Nanobody design against a Clostridia polymerase beta nucleotidyltransferase domain

The target is a polymerase beta nucleotidyltransferase domain-containing protein from Clostridia.

Target sequence: MVDVAVRSQIEHIAREYAKLISKEMKVEGVYLFGSYVKGDYSEDSDIDIAVISDEFVGDIIEDTFKLMKLRRKVDNRIEPHPIKKNDLNEPFIKEILGKSLRID

Starting nanobody, numbered sequentially like the target: QVQLQESGGGLVQAGDSLRLSCTTSGSTRGFPGMGWFRQAPGEEREFGASIRVSGRTKYADSVKGRFTISRDNAKNTVYLQMNSLKAEDTAVYYCAASRLGSNLGRGAYAYWGQGTQVTVSS

All structures and binding effects here are computed, not measured, and may be mistaken.

The first design is G30N/S54N/R99K/L100A. In the starting nanobody, Gly30 grazes the target's Ile60, Ser54 touches Met68 and hydrogen-bonds to Glu79, Arg99 rests on Phe92, and Leu100 sits against Phe33, His81, Phe92 and Ile96. The binding outlook is likely negative. The complex cannot be modelled reliably, so no contacts explain the result, though alanine would offer much less hydrophobic surface than leucine.

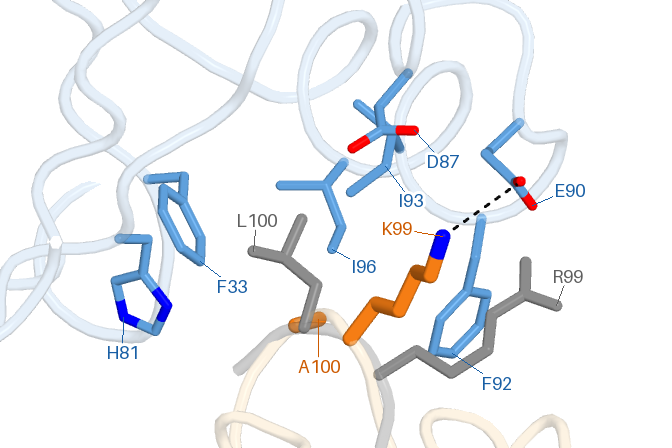
L100A and R99K near target Phe33, His81 and Phe92, with old side chains gray, new ones orange and target residues blue. These views use one predicted model apiece and draw its polar contacts as dashes; the discussion ignores those that don't recur across predictions.

R29I/V53T/R99Y/L100F changes Arg99 and Leu100 along with two other residues. Arg29 in CDR1 pairs its backbone with the target's Ile60 and forms a salt bridge with Asp87, while Val53 in CDR2 lies on target helix residues Ile61, Thr64 and Phe65. This binder is likely looser than the starting one. Its placement is uncertain, and no single mutation can be blamed.

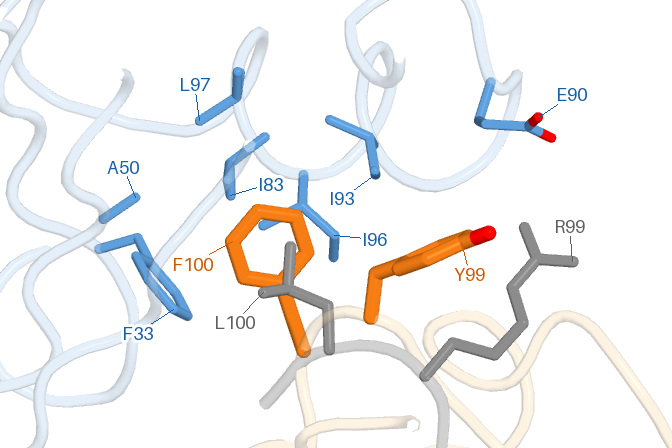
L100F and R99Y near target Phe33, Ile93 and Ile96.

In T28N/R52G, the original Thr28 brushes the target's Gly58, and Arg52 forms a salt bridge with Asp46 and touches Glu79. The design is predicted to bind more weakly than the start. Neither new residue holds a steady contact. Removing a positive side chain from this acidic patch is the probable cost.

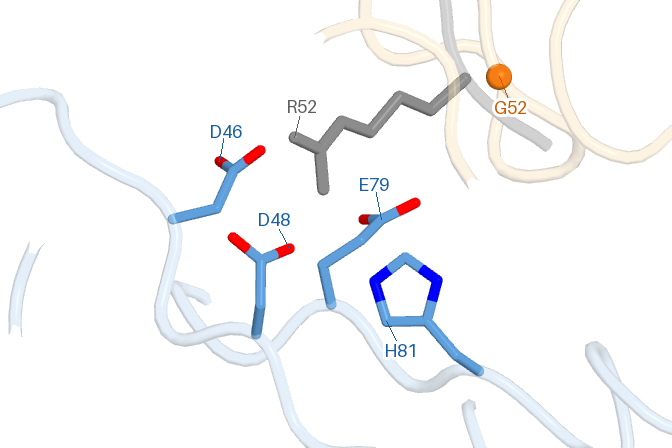
R52G near target Asp46, Asp48 and Glu79.

R29L/R52L/S54I/L100F replaces three polar residues that bond to the target's Asp87, Asp46 and Glu79, and enlarges the leucine beside its Phe33. Once these mutations are introduced, the nanobody is expected to be a much weaker binder. No dependable pose emerges, but hydrophobic side chains are plausibly poor partners for those carboxylates.

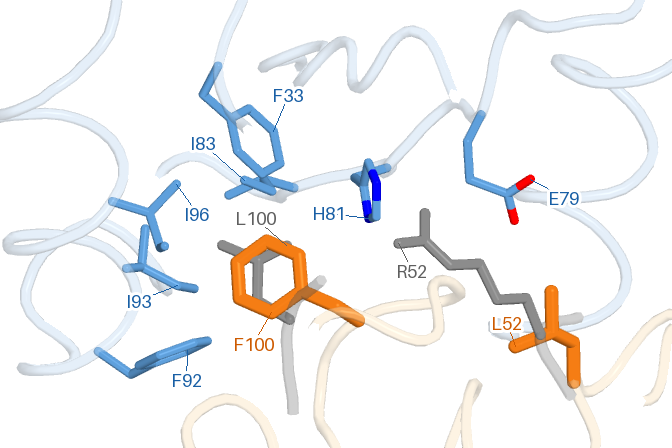
L100F and R52L near target Phe33, Glu79 and His81.

R29T/G30V alters the two CDR1 residues beside the target's Ile60, including the arginine that reaches Asp87. The predicted binding verdict is neutral, and the starting design stays. Thr29 has no steady contact, but Val30 packs against the target's Ile60 and Ile61, and the binder's Lys58 gains a salt bridge to Asp46. These gains may offset the lost arginine.

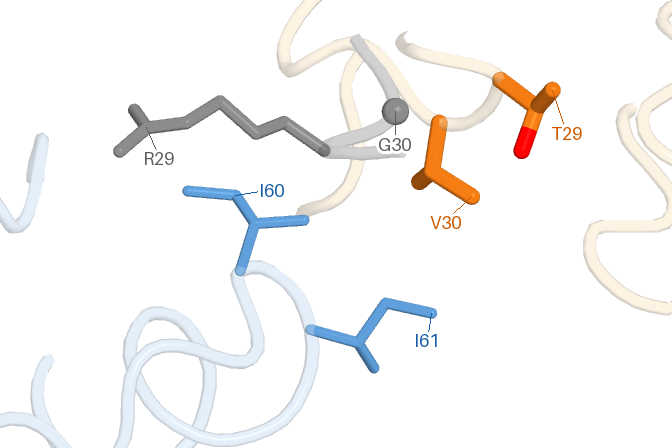
R29T and G30V near target Ile60 and Ile61, with the old binder laid onto the new pose.

A110Q changes a CDR3 alanine that has no lasting contact with the target. The binding outlook is likely positive, making this the best design so far. Gln110 packs against the target's Phe92, probably because the longer side chain reaches a ring that alanine cannot.

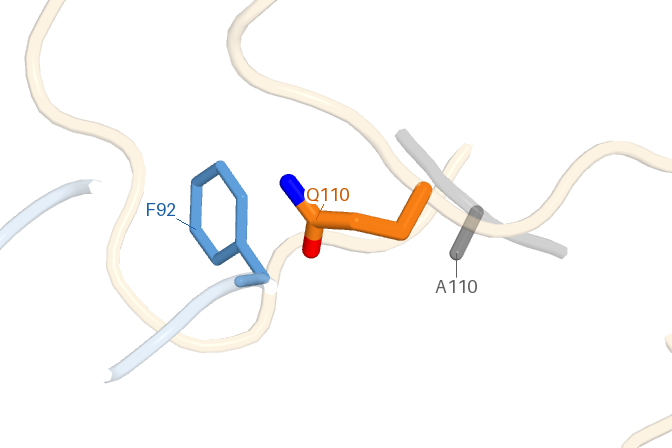
A110Q beside target Phe92.

R99V/N103D is made on top of A110Q. In that design, Arg99 forms salt bridges with the target's Asp87 and Glu90 and touches Ile93, while Asn103 has no steady partner. The new binder is likely much tighter than the best design so far, and both mutations are carried forward. Val99 packs against the target's Glu90, Phe92 and Ile93, and the binder's Arg29 and Val53 gain packing on Ile60. A compact hydrophobic residue may suit this surface better than arginine. Asp103 lies near the like-charged target Asp46, so its contacts suggest no benefit here, but the two effects cannot be separated.

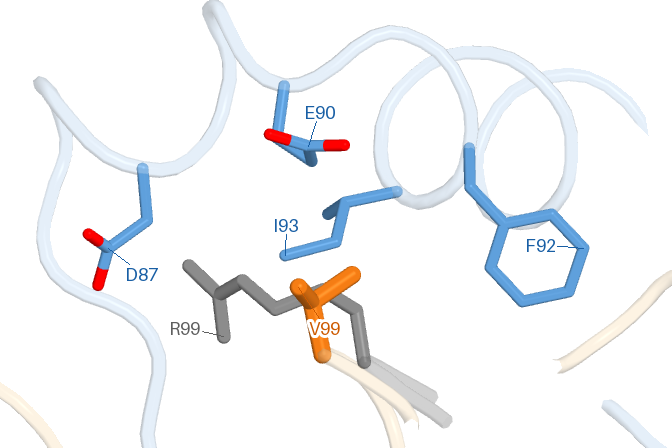
R99V near target Asp87, Glu90, Phe92 and Ile93.

A108E replaces a CDR3 alanine that only skims the target's Phe92. This design is predicted to bind about as strongly as the best design so far, and is not kept. Glu108 packs on Phe92 and forms a salt bridge with the target's Lys38. The cost of taking the charges out of water may cancel the gain.

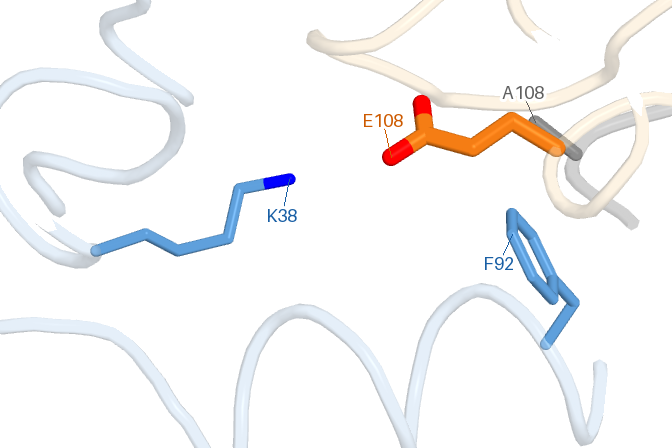
A108E near target Lys38 and Phe92.

R56A/S102E changes Arg56 in CDR2, which forms salt bridges with the target's Asp46 and Glu79 and hydrogen-bonds to the backbone of Asn76 and Arg77. Ser102 in CDR3 just reaches the target's Phe33. With these mutations, the nanobody becomes a much weaker binder in the prediction. Ala56 makes no steady contact, while Glu102 packs on Phe33 and pairs with Lys38. Losing the arginine's network probably outweighs the new salt bridge.

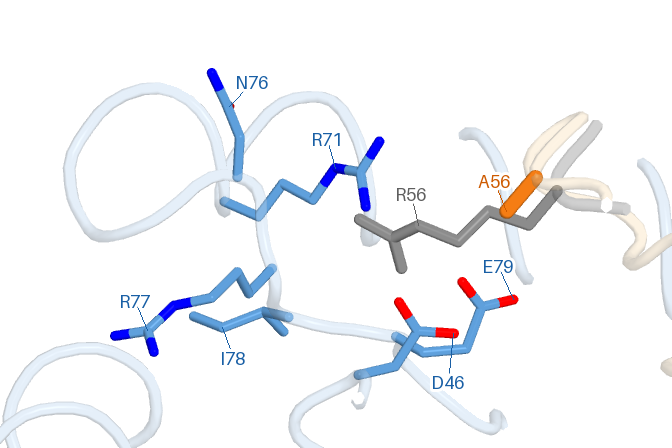
R56A near target Asp46, Asn76, Arg77 and Glu79.

T28S/R29Q/S54D/A108K alters light contacts with the target's Gly58 and Phe92, the bonds from Arg29 to Ile60, Pro82 and Asp87, and the hydrogen bond from Ser54 to Glu79. The computed binding verdict is strongly unfavorable. Gln29 keeps the backbone bond to Ile60 but loses the salt bridge. Asp54 now sits by the target's Glu79 and Lys108 by its Lys38, so two like-charge pairs probably add to the loss.

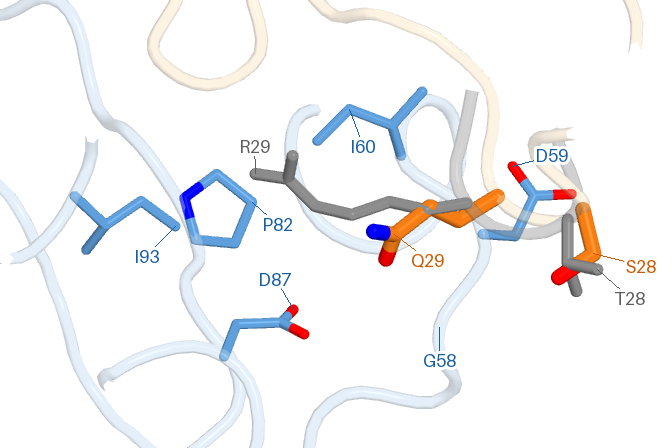
R29Q and T28S near target Gly58, Ile60 and Asp87.

R29E/G30S reverses the charge of the residue that pairs with the target's Asp87 and adds a side chain to the glycine beside Ile60. The binding outlook is likely very negative. Ser30 touches the target's Ile61, but Glu29 holds no steady contact, and the binder's Val99 loses Ile93. Since R29T/G30V was tolerated earlier, the trouble may be a negative charge near acidic residues, with too little packing gained in return.

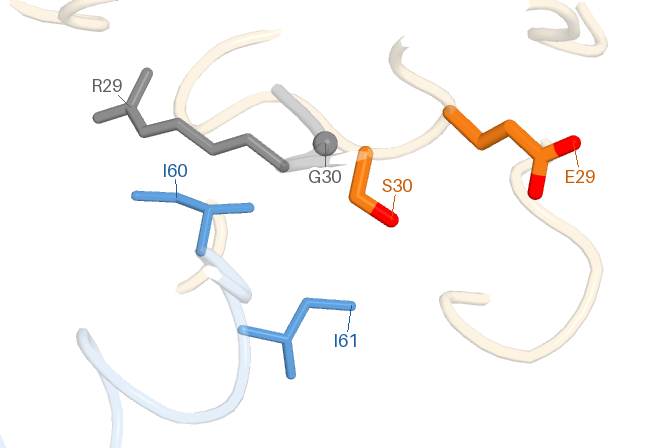
R29E and G30S near target Ile60 and Ile61, with the old binder laid onto the new pose.

L100V shortens the CDR3 leucine that packs against the target's Phe33, His81, Phe92 and Ile96. This binder is likely looser than the best design so far. Val100 keeps Phe33, Ile96 and a backbone hydrogen bond to His81, but no longer packs on His81 or Phe92. As the only mutation, it suggests that the pocket needs leucine's reach.

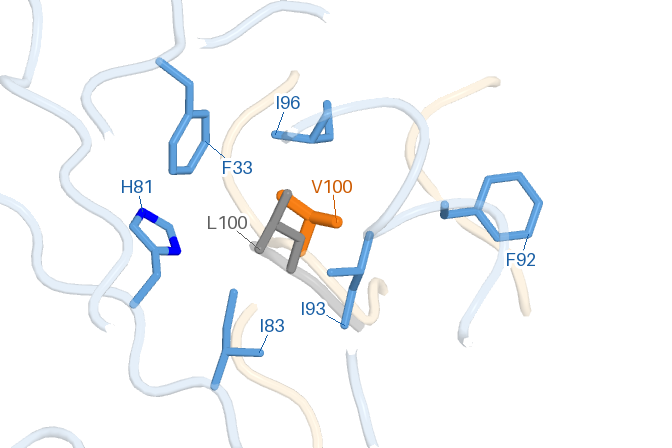
L100V among target Phe33, His81, Phe92 and Ile96.

Q110D replaces the glutamine resting on the target's Phe92. The design is predicted to bind far more weakly than the best design so far. Asp110 still touches Phe92, although the binder's Leu100 loses that contact. The contacts do not fully explain so large a drop, but a carboxylate may be unwelcome beside the ring and the target's Glu90.

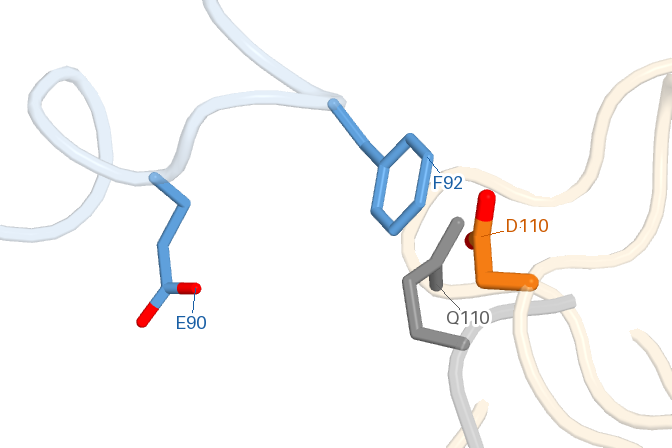
Q110D near target Glu90 and Phe92.

P32H/G101Q/G105P/A108E changes Pro32 in CDR1, which packs on the target's Ile60, and three CDR3 residues. Gly101 and Ala108 graze the target's His81 and Phe92 respectively, and Gly105 has no steady contact. Once these mutations are in, the nanobody is expected to be a tighter binder, and all four are carried forward. His32 keeps Ile60, adds Glu79 and His81, and hydrogen-bonds to the backbone of Pro80. The backbone of Gln101 bonds to the target's His81, Pro105 brushes Asp40, and Glu108 packs on Phe92 and Ile96. The wider reach of His32 and a stiffer CDR3 may both help. A108E was neutral alone, and the others are not tested singly.

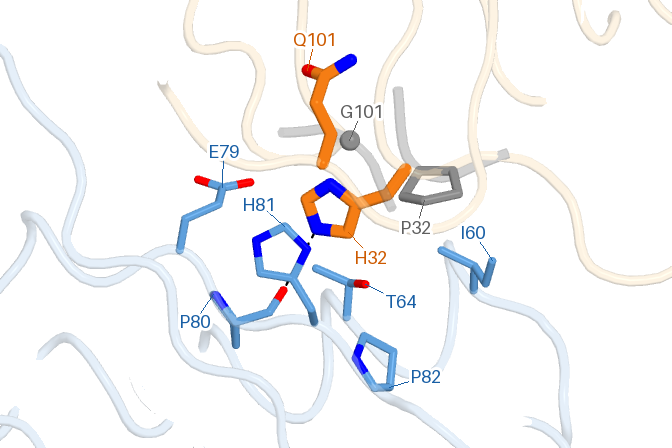
P32H and G101Q near target Ile60, Glu79, Pro80 and His81.

V53I/R56Y/S102G/D103T alters Val53 on the target's Ile61, Thr64 and Phe65, Arg56 at its Asp46, and Ser102 on its Phe33. It also replaces Asp103, which now hydrogen-bonds with the target's Ser35, Asp46 and Asp48, largely through backbone atoms. The predicted binding verdict is strongly unfavorable. Ile53 adds a contact with Ile60. Tyr56 bonds to the backbone of the target's Asp44 but cannot form the salt bridge, and Gly102 and Thr103 have no steady contacts. Losing both the charge pair and the CDR3 hydrogen bonds is the likely cause.

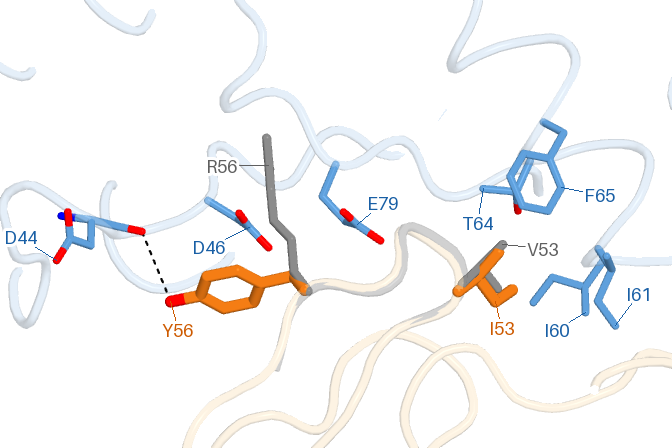
V53I and R56Y near target Asp44, Asp46, Ile61 and Phe65.

R29M/R56H/V99W/S102R replaces the arginines paired with the target's Asp87, Glu90 and Asp46, the valine on its Ile60 and Ile93, and the serine on its Phe33. The binding outlook is likely very negative. Met29 keeps Ile60 and His56 hydrogen-bonds to Asp46, but their salt bridges are gone. Trp99 touches the target's Glu90 in place of the isoleucines, and Arg102 lands beside its Lys38. Poorer charge matching and packing probably both contribute.

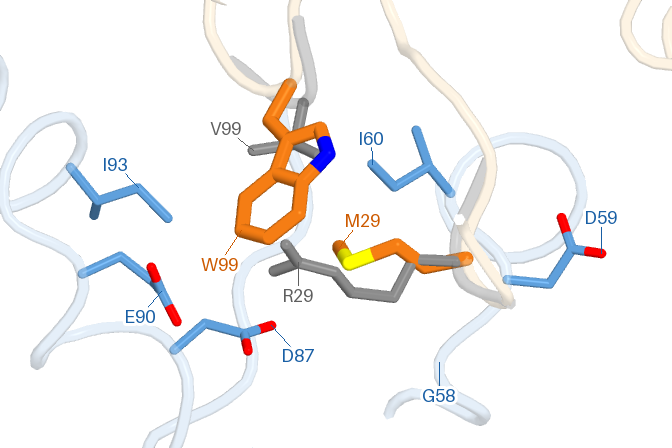
R29M and V99W near target Ile60, Asp87, Glu90 and Ile93.

H32G/V99R removes the histidine spanning the target's Ile60, Glu79, Pro80 and His81, and restores arginine where valine packs on Ile60 and Ile93. This binder is likely much looser than the best design so far. Gly32 only skims Ile60, and Arg99 regains salt bridges with Asp87 and Glu90 but loses both isoleucines. Those salt bridges apparently cannot make up for the contacts lost at the two positions.

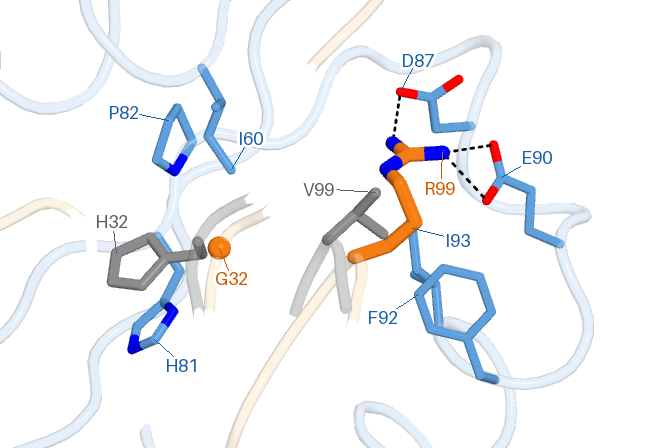
H32G and V99R near target Ile60, His81, Asp87 and Glu90.

R56Y/L100V/Q101W/D103S changes the arginine paired with the target's Asp46, the leucine in the pocket around Phe33, the glutamine bonded to His81, and the aspartate bonded to Ser35, Asp46 and Asp48. The design is predicted to bind more weakly than the best design so far. Tyr56 again lacks the salt bridge, and Val100 loses the target's Ile93 and Leu97. Trp101 makes only glancing contacts, and Ser103 makes no steady ones. The earlier L100V result suggests that the shorter side chain accounts for part of the loss.

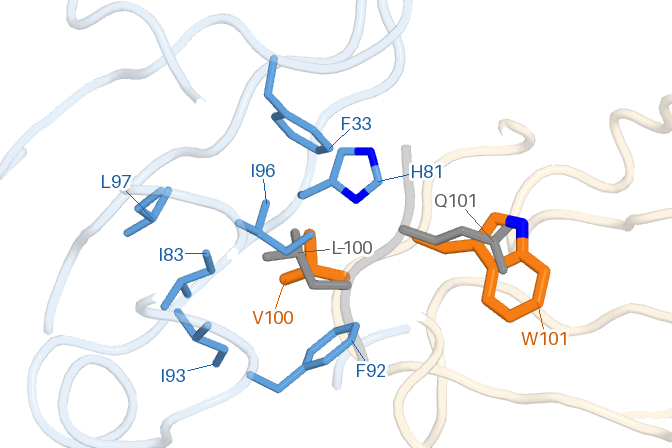
L100V and Q101W near target Phe33, His81, Ile93 and Leu97.

The best design overall carries P32H/R99V/G101Q/N103D/G105P/A108E/A110Q. It is predicted to bind far better than the start, with a confidently modelled interface.

Final sequence: QVQLQESGGGLVQAGDSLRLSCTTSGSTRGFHGMGWFRQAPGEEREFGASIRVSGRTKYADSVKGRFTISRDNAKNTVYLQMNSLKAEDTAVYYCAASVLQSDLPRGEYQYWGQGTQVTVSS

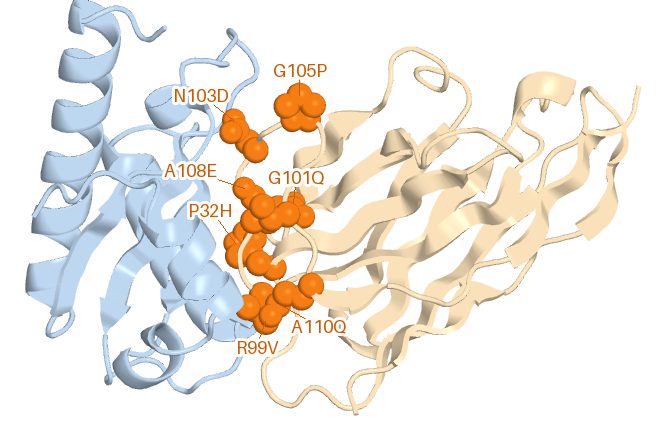
The whole final complex, with the target pale blue, the binder pale orange and side chains that differ from the start as orange spheres.

Against this target, the predictions favor well-fitted hydrophobic packing surrounded by matched polar contacts. The binder's Leu100 fills the pocket formed by the target's Phe33, His81, Ile83, Ile93, Ile96 and Leu97. Compact Val99 covers Ile60 and Ile93, Val53 lies on the helix bearing Ile61, Thr64 and Phe65, and neutral Gln110 reaches Phe92. The target's acidic residues are best met by binder arginines, at 52 and 56 for Asp46 and Asp48, and at 29 for Asp87 and Glu90. His32, Ser54 and Asp103 supply hydrogen bonds, the last despite nearby negative charge. Most of these preferences come from combined mutations, and the evidence is most direct at 100 and 110.

The predictions argue against shortening Leu100, removing the CDR2 arginines, or placing arginine or tryptophan at 99. They also disfavor acidic residues at binder positions 29, 54 and 110, and positive ones at 102 and 108, next to the target's Lys38.